Target, an AMP-dependent synthetase/ligase domain-containing protein from Acidobacteriota: MREVKNLMADDLISTIYRERIRAARTRRFDLNAVAKASSIIIMHTLLGIELKIGRCRILCPDLTTAKYLSVFARLGVQTVAVPYDITQISRLAEDLDSSFSKMLLLTASLSTDHGERILKRAVNALIKDQRDEINSIGSGPAVPQFNQNTKQRRPQNS
Starting binder, a nanobody (VHH) of 118 residues: QVQLVETGGGLVQPGGSLKLSCAASGSSLSNFLMGWYRQAPGKQRELVATMASSGFKLSEDSVKGRFTISRDNAKNTVYLQMNSLKPEDTAVYYCNALREVADFTSYWGQGTQVTVSS

This is the structural model for those sequences.
Amino acid sequence: MREVKNLMADDLISTIYRERIRAARTRRFDLNAVAKASSIIIMHTLLGIELKIGRCRILCPDLTTAKYLSVFARLGVQTVAVPYDITQISRLAEDLDSSFSKMLLLTASLSTDHGERILKRAVNALIKDQRDEINSIGSGPAVPQFNQNTKQRRPQNS
Amino acid sequence: QVQLVETGGGLVQPGGSLKLSCAASGSSLSNFLMGWYRQAPGKQRELVATMASSGFKLSEDSVKGRFTISRDNAKNTVYLQMNSLKPEDTAVYYCNALREVADFTSYWGQGTQVTVSS
């Protein structure tokens, strides 16, 4: 829905991902999530903090990281960049959750006259759009490039 | 599966106040984006205010500073405090619950009439 994206502007999850997350020192994290998970729940278990995505469970380092990852699980992103700095993760998790909520709200508001099937289709299209953009941006290397790649692999003739 | 019942509408003079309530049954509201919408005769239904389960709030510019959405999880109820009411606020007010995950199912109440008139 182009109108929702225009109203969201810099609050889009993909924009936050490109400009704030991929700009930070991050590591790759595999969620093993399916795009259409029926439930996403953060659980406090004897093993620690777990993020349940449908039938799959992922042990998370802490509650803050679980909250962060849960937004990308709602989008169905299977591999995502995660900042090393826990305080960055906390701030981002709040903003990402607010962005997802705003996306739902705007889509619902614009779809009220078209029925529930149109609403569900519009939400799923926006989720797919955001997931595809994040996948296109990528999750980066396992370690920050600045430490290892400043001078290597540069195309000499390109 | 989720039933929503609005109460608190009525006739009020310009400048007056009303508090709308939306009681939910059949499920906890803790997993829902809750909203108030309104529809005046001959107009499209429009958003008034919403509150996500995270606490994130958004309201329409025309009601900012005058209307406040809140929720009471113990009572499974959402409220809209409406102050400084204007004749332009006259409408049927609807409560909406939108599931924040999975199938994004939406539930509507039947509405409550608010009339602001001298």

Both chains were numbered sequentially from the first residue shown, so the nanobody positions do not follow an antibody numbering scheme. Every structure, contact and ranking described here was computed, and none was measured in a laboratory.

The site on the target was mostly helical. Its nonpolar part included Phe100, Leu104, Leu105, Leu119, Val123 and Ile127, and among these lay polar and charged residues: Arg74, Asp97, Ser98, Ser101, Lys102, Glu116, Lys120 and Asn124. A loop around Ser38 and a strand containing Ile40 completed it. In the starting model, the binder's Leu33, Leu47, Thr50 and Leu58 lay against the target's Leu105, while Phe56 covered Ser98 and Lys102 and Ser54 hydrogen-bonded to Asp97. From the third binding loop, CDR3, Leu98 touched Leu104, Val101 met Arg74, Ala102 met Ser38, and Phe104 sat among Leu104, Val123 and Ile127. This design served as the first template.

Step 1 introduced the mutation A102P in CDR3. It ranked level with the template, which was kept. Ala102 had rested against the target's Ser38, and Pro102 did the same. Both side chains are small and nonpolar, which probably explains why so little changed.

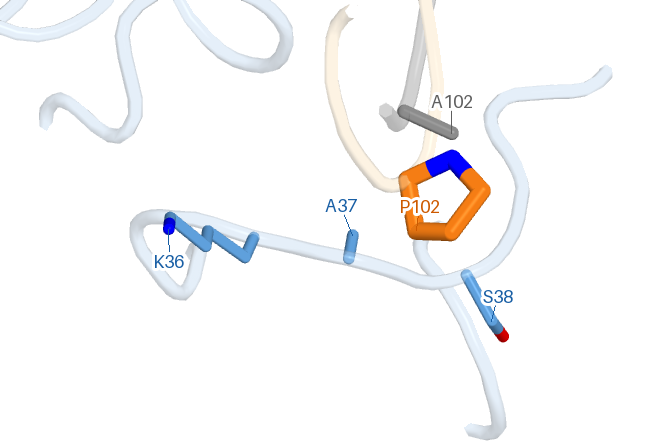
A102P, with the old side chain in gray, the new one in orange and the target's Lys36, Ala37 and Ser38 in blue. These views use one predicted model apiece and draw its polar contacts as dashes; the discussion ignores those that don't recur across predictions.

Step 2 combined L33M in CDR1, S54P in CDR2 and A102S in CDR3. The set ranked far worse, and the template stayed as it was. Leu33 had lain against the target's Ser101 and Leu105, Ser54 had hydrogen-bonded to Asp97, and Ala102 had touched Ser38. The model gave no trustworthy placement for the variant, so its new contacts could not be read. Proline's side chain cannot form the hydrogen bond that serine's can, which may have contributed, but the three mutations were not separated.

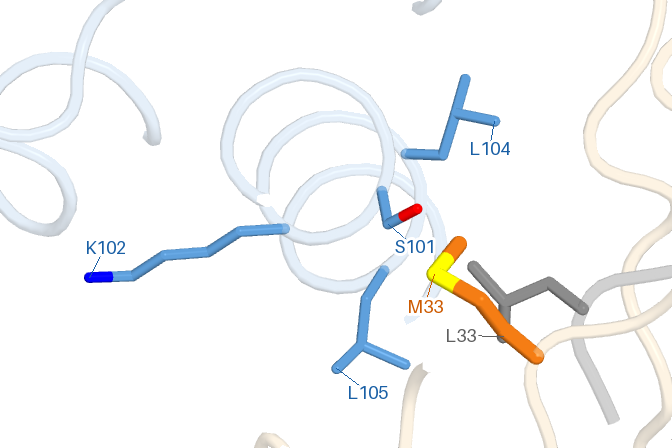
L33M, shown with the target's Ser101, Lys102, Leu104 and Leu105.

Step 3 made the mutation S106T, near the end of CDR3. Predicted affinity rose, and Thr106 was carried forward in a new template. Ser106 had only grazed the target's Glu116 and Leu119, whereas the backbone of Thr106 formed a hydrogen bond to Glu116. That bond is a likely source of the gain, although it did not come from the threonine side chain itself.

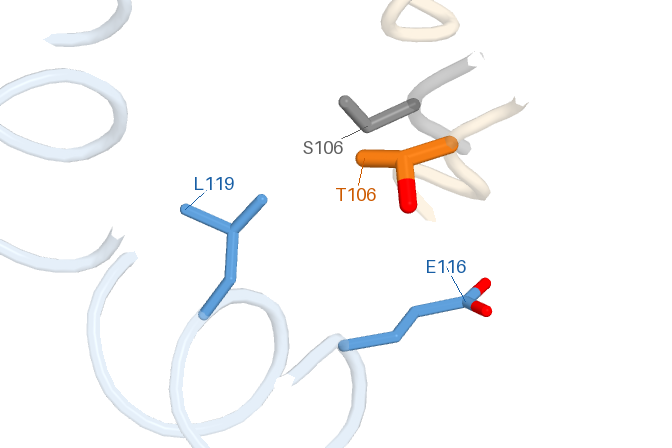
S106T, shown with the target's Glu116 and Leu119.

Step 4 replaced an aromatic residue of CDR3 with an acidic one, F104E. The variant ranked far worse and was dropped. Phe104 had been in contact with the target's Leu104, Val123, Asn124 and Ile127. No reliable pose was obtained with Glu104. A negative charge is poorly suited to such a largely nonpolar pocket, which is the probable reason for the large predicted loss.

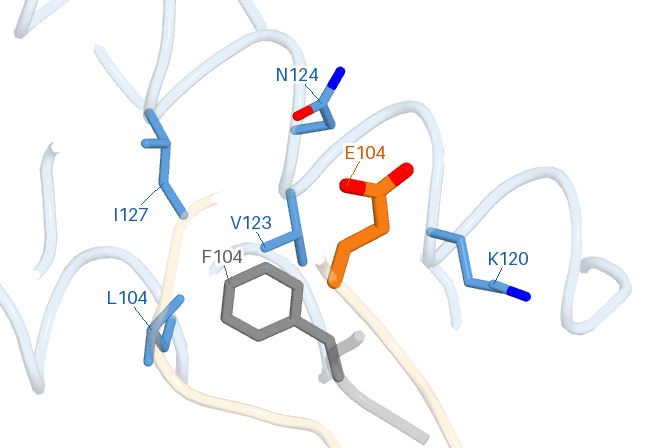
F104E, shown with the target's Leu104, Lys120, Val123, Asn124 and Ile127.

Step 5 changed the same position to tyrosine, F104Y. Predicted affinity was essentially unchanged, and Phe104 remained in the template. Tyr104 still lay against the target's Val123, Asn124 and Ile127 but gave up Leu104. Elsewhere, the binder's Val101 moved from Arg74 to Ile40, and Phe56 lost its contact with Lys102. Tyrosine keeps the aromatic ring, which may be why the exchange was tolerated.

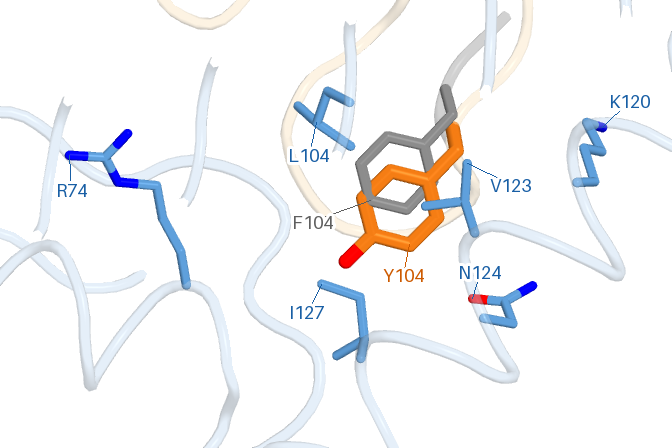
F104Y, shown with the target's Arg74, Leu104, Lys120, Val123, Asn124 and Ile127.

Step 6 made the equivalent exchange in CDR2, F56Y. It neither gained nor lost rank to any real degree, so the template did not change. Phe56 had covered the target's Ser98, Ser101, Lys102 and Leu105, and Tyr56 kept only the two serines. The retained ring and those remaining contacts were apparently enough to hold the predicted affinity level.

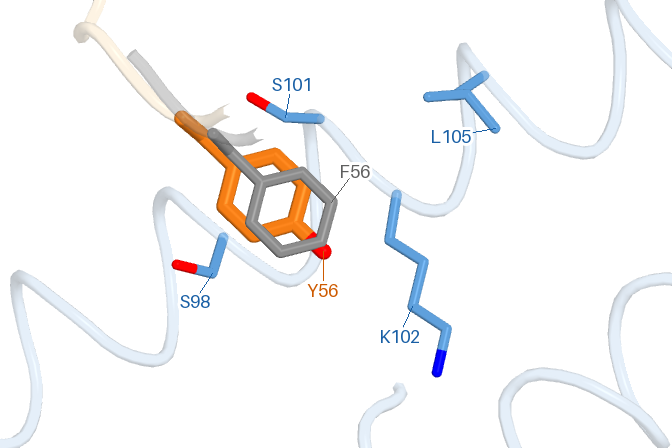
F56Y, shown with the target's Ser98, Ser101, Lys102 and Leu105.

Step 7 returned to position 104 with F104I. This mutation was expected to reduce affinity strongly, and it was not kept. Ile104 still touched the target's Val123 and Ile127 but lost Leu104 and Asn124. The binder's Val101 and Ala102 also lost Arg74 and Ser38. New contacts, including a salt bridge from the binder's Glu100 to Arg74, did not make up for this. Since isoleucine is nonpolar too, the missing aromatic ring is the likelier cause.

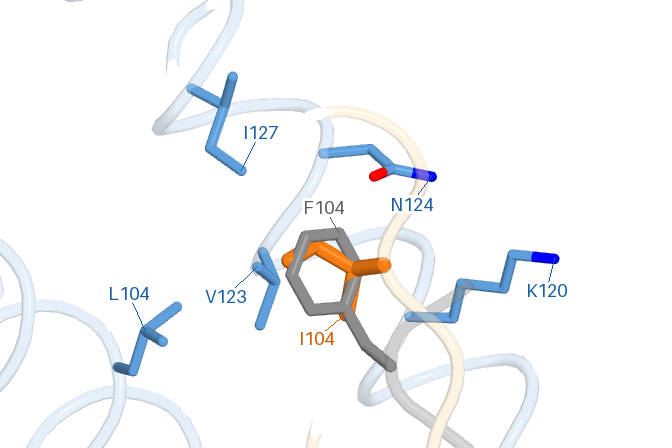
F104I, shown with the target's Leu104, Lys120, Val123, Asn124 and Ile127.

Step 8 introduced T105P, also in CDR3. The variant ranked far worse, leaving the template untouched. Thr105 had hydrogen-bonded to the target's Lys120, while Pro105 made only slight contact with Glu116 and Lys120. The binder's Tyr37 and Ala102 lost Thr112 and Ser38, although Leu98 and Asp103 gained Leu104 and Lys120. Loss of the hydrogen bond, which proline's nonpolar side chain cannot replace, probably contributed.

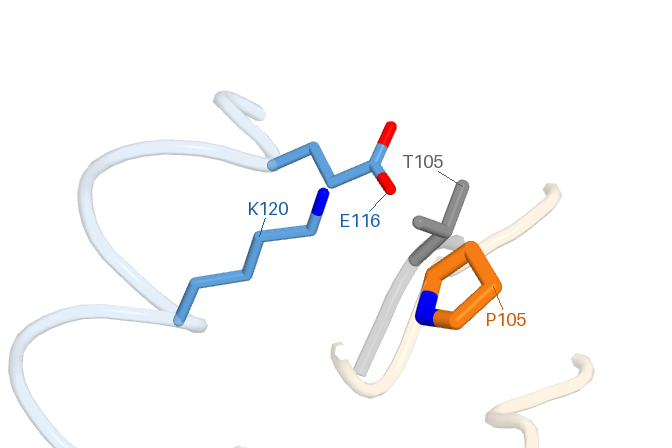
T105P, shown with the target's Glu116 and Lys120.

Step 9 joined F56Y and T105P with T106A. The combination ranked worse and was not carried forward. Tyr56 again held the target's Ser98 and Ser101 without Lys102 or Leu105, Pro105 had no lasting contact, and Ala106 lost the backbone hydrogen bond to Glu116. The binder's Asp103 gained a salt bridge with Lys36. On this same template F56Y alone had been neutral and T105P alone strongly unfavorable, so T105P may account for much of the loss, but the share of T106A is unknown.

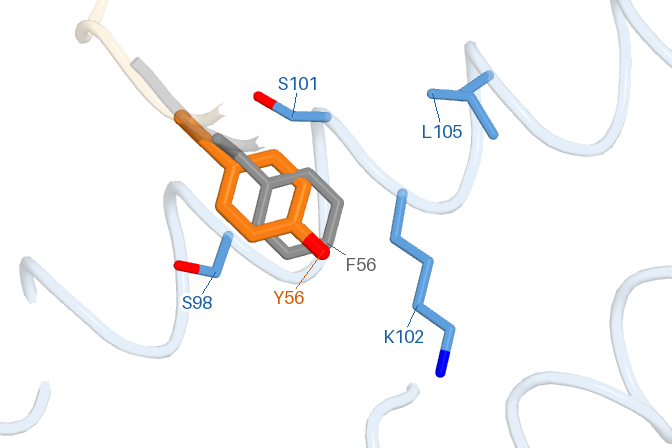
F56Y, shown with the target's Ser98, Ser101, Lys102 and Leu105.

Step 10 brought together E100I, F104W and T106W, all in CDR3. Predicted affinity fell by a large margin, and the template was retained. Glu100 had lain against the target's Leu104, Phe104 had filled the pocket around Val123 and Ile127, and the backbone of Thr106 had bonded to Glu116. None of the replacements could be placed with confidence. The two tryptophans are much bulkier than the residues they replaced, so crowding is possible, but no single mutation can be blamed.

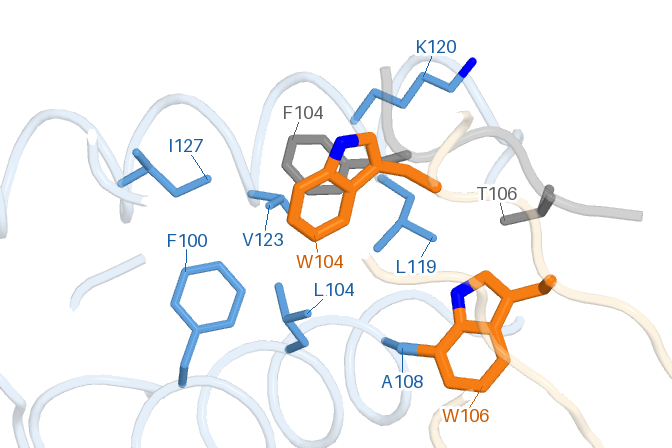
F104W and T106W, shown with the target's Phe100, Leu104, Ala108, Leu119, Lys120, Val123 and Ile127.

Step 11 put an acidic residue in CDR2 through S54D. It ranked far worse and was discarded. Ser54 had hydrogen-bonded to the target's Asp97, and the model found no dependable placement for the variant. Repulsion between the two negatively charged aspartates is the probable reason.

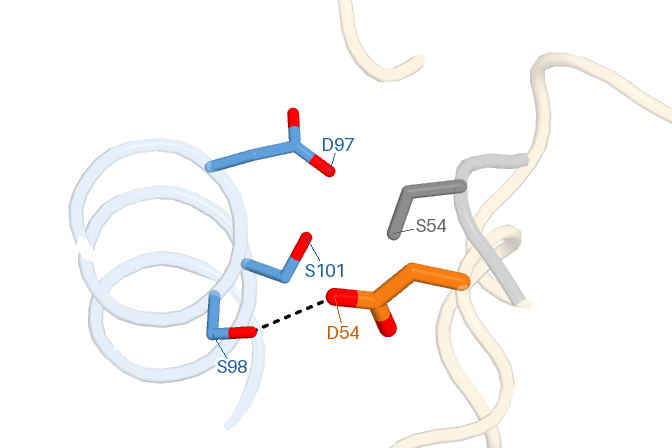
S54D, shown with the target's Asp97, Ser98 and Ser101.

Step 12 combined K57T in CDR2 with L98R and F104Y in CDR3. Together they ranked better, and all three entered the new template. Position 57 had no lasting contact before or after. Leu98 had only brushed the target's Leu104, Ala108 and Leu119, whereas Arg98 lay against Leu104 and its side chain hydrogen-bonded to that residue's backbone. Tyr104 kept Val123, Asn124 and Ile127 but not Leu104. The side chains of the binder's Asn31 and Arg99 also gained hydrogen bonds to the backbones of Ile40 and Ser38. Because F104Y alone had been neutral on this template, the improvement probably needed L98R, K57T or the combination, and the new bond makes Arg98 a plausible contributor.

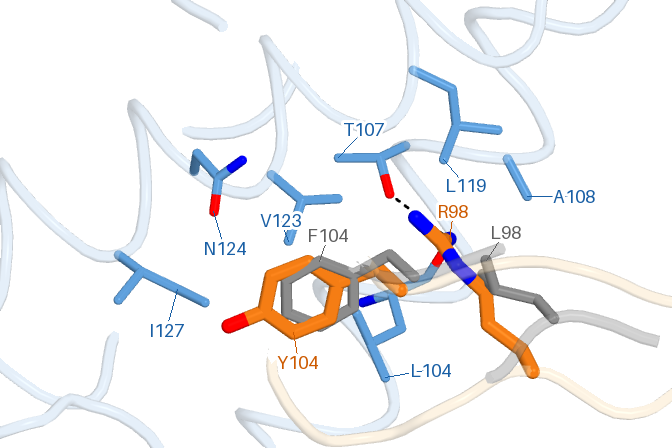
L98R and F104Y, shown with the target's Leu104, Thr107, Ala108, Leu119, Val123, Asn124 and Ile127.

Step 13 tested F56Y once more, now on the new template. This time it ranked far worse, and Phe56 stayed. The contacts do not explain the drop: Tyr56 kept the target's Ser98 and added Ser101, and the binder's Leu58 regained Leu105. The same mutation had been neutral earlier, so its predicted effect depended on the rest of the design.

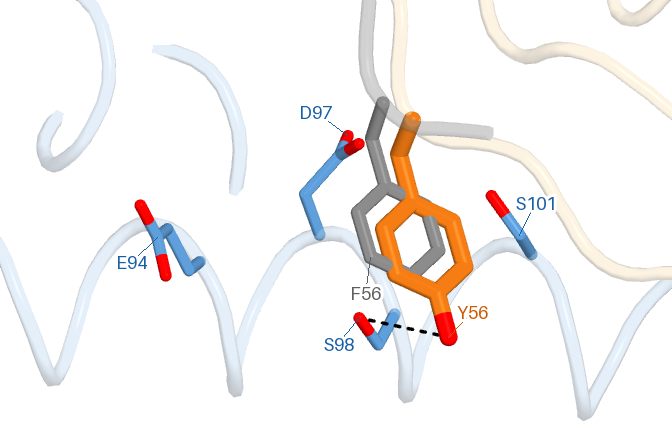
F56Y, shown with the target's Glu94, Asp97, Ser98 and Ser101.

Step 14 exchanged one nonpolar residue of CDR1 for another, L29I. A large reduction in affinity was predicted, and the mutation was rejected. Neither Leu29 nor Ile29 had a lasting contact with the target. The binder's Asn31 lost its hydrogen bond to the backbone of Ile40, while Leu58, Val101 and Tyr104 gained Leu105, Arg74 and Leu104. The lost bond may matter, but the size of the drop remains unexplained.

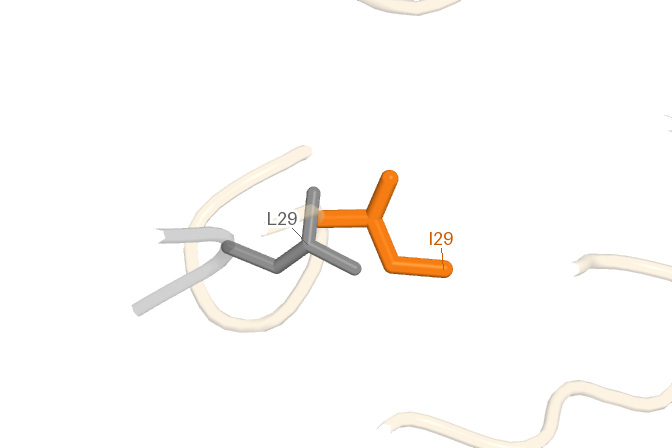
L29I, a position with no target residue close enough to be drawn.

Step 15 made the mutation R99P in CDR3. It ranked far worse, so Arg99 was kept. The side chain of Arg99 had hydrogen-bonded to the backbone of the target's Ser38, and Pro99 had no lasting contact. The binder also settled differently, and hydrogen bonds made by Asn31, Ser54 and Arg98 disappeared. Contacts gained by Tyr104 with Lys120 and by Thr106 with Glu116 did not compensate. Proline's side chain has neither the charge nor the hydrogen-bonding ability of arginine, a likely part of the loss.

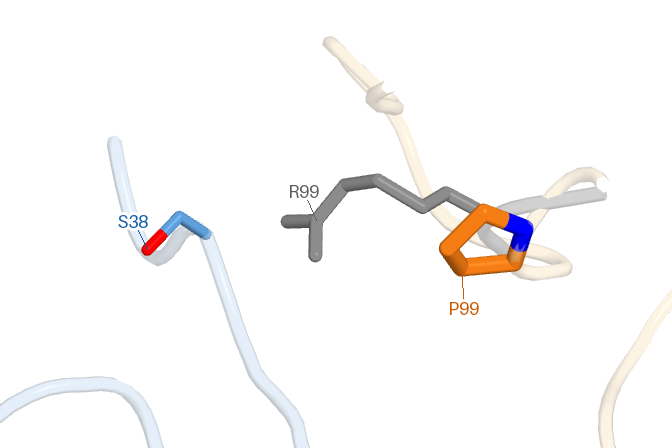
R99P, shown with the target's Ser38.

Step 16 changed Leu33 of CDR1 through L33H. The variant ranked worse, and leucine was retained. His33 still touched the target's Ser101, Leu104 and Leu105 and even added a hydrogen bond to Ser101, but the binder's Arg98 lost its bond to the backbone of Leu104. A polar side chain probably suits the two leucines less well than leucine does.

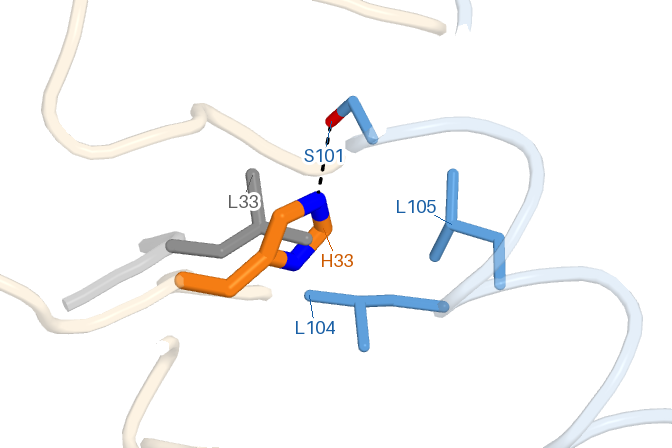
L33H, shown with the target's Ser101, Leu104 and Leu105.

Step 17 repeated T105P, this time beside Thr57, Arg98 and Tyr104. Here it was expected to enhance affinity, and Pro105 joined the template. Thr105 had hydrogen-bonded to the target's Lys120, while Pro105 only skimmed Ser38. The binder as a whole took up a different position: Ser54 exchanged Asp97 for Ser101, Ala52 reached Ser101, and Leu58 met Leu105, while Asn31 and Leu33 lost Ile40 and Leu105. The gain therefore seems to come from the new placement rather than from proline's own contacts.

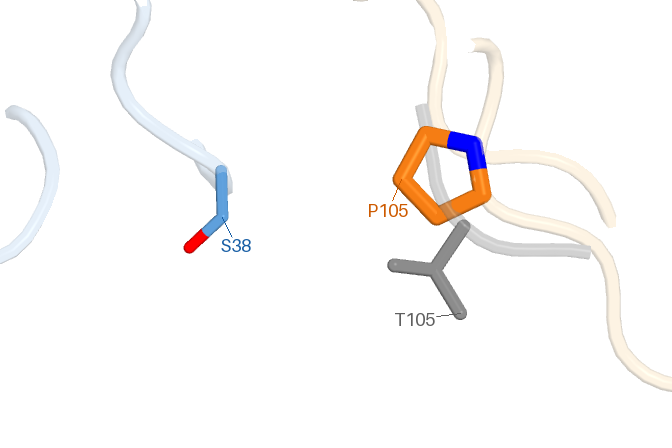
T105P, with the old binder laid onto the new pose and the target's Ser38 shown.

Step 18 introduced V101P in CDR3. It ranked far worse, and Val101 was kept. Val101 had rested against the target's Ser38 and Arg74, and the variant had no pose firm enough to interpret. Both side chains are nonpolar, so polarity does not account for the difference, and the cause stays open.

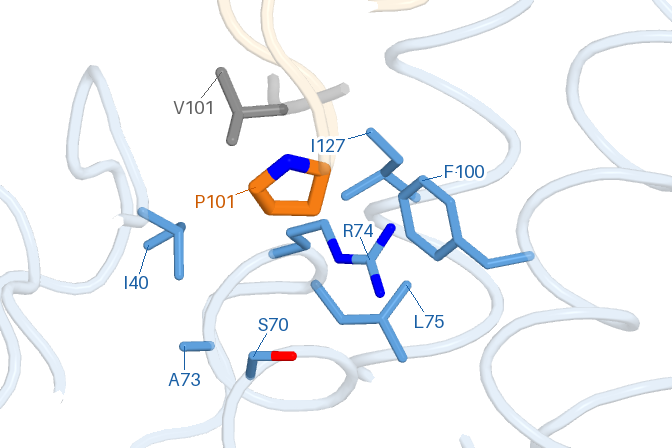
V101P, with the variant laid onto the earlier design's pose and the target's Ile40, Ser70, Ala73, Arg74, Leu75, Phe100 and Ile127 shown.

The best design was therefore the one reached at step 17, carrying K57T, L98R, F104Y, T105P and S106T: QVQLVETGGGLVQPGGSLKLSCAASGSSLSNFLMGWYRQAPGKQRELVATMASSGFTLSEDSVKGRFTISRDNAKNTVYLQMNSLKPEDTAVYYCNARREVADYPTYWGQGTQVTVSS

It ranked far better than the starting binder, and its interface was modelled with confidence. Arg98 formed a salt bridge with the target's Glu116, and Glu100 formed one with Arg74, although Glu100 also sat near the like-charged Asp97. Tyr104 lay among Leu104, Leu119, Lys120 and Val123, and Asp103 hydrogen-bonded to Asn124 through both its backbone and its side chain.

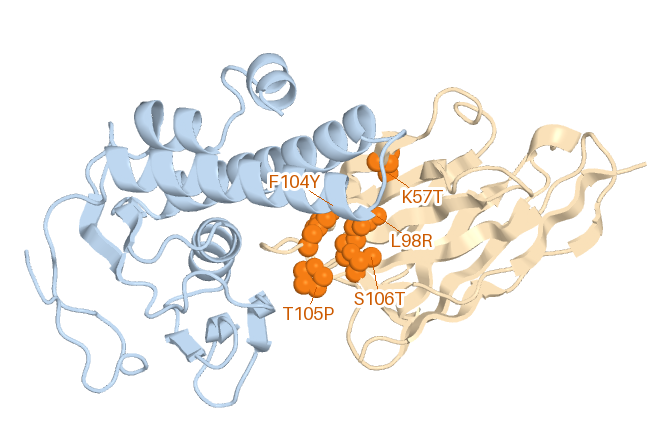
The whole final complex, with the target in pale blue, the binder in pale orange and the side chains that differ from the start as orange spheres.

Overall, the predictions favored a binder that fills the target's nonpolar helical surface and places polar or charged groups at its matching partners. Position 104 called for an aromatic ring: phenylalanine and tyrosine were both accepted, while glutamate and isoleucine were strongly disfavored. Tryptophan was seen only in a failed combination, so it remains unresolved. Leucine was preferred to histidine at position 33, facing Leu104. At position 54, a small polar serine suited the area around Asp97 and Ser101, and an added negative charge there was best avoided.

In CDR3, arginine at 98 looked favorable near Glu116, though it arrived with other mutations. Arginine at 99 and valine at 101 were best left in place of proline, whereas proline at 102 was harmless in the one background tested. Threonine at 106 improved on serine. Phenylalanine at 56 was the safer choice, since tyrosine ranged from neutral to strongly unfavorable. Proline at 105 was harmful in one background and helpful in another, so the predictions favor judging such a mutation again whenever its surroundings change.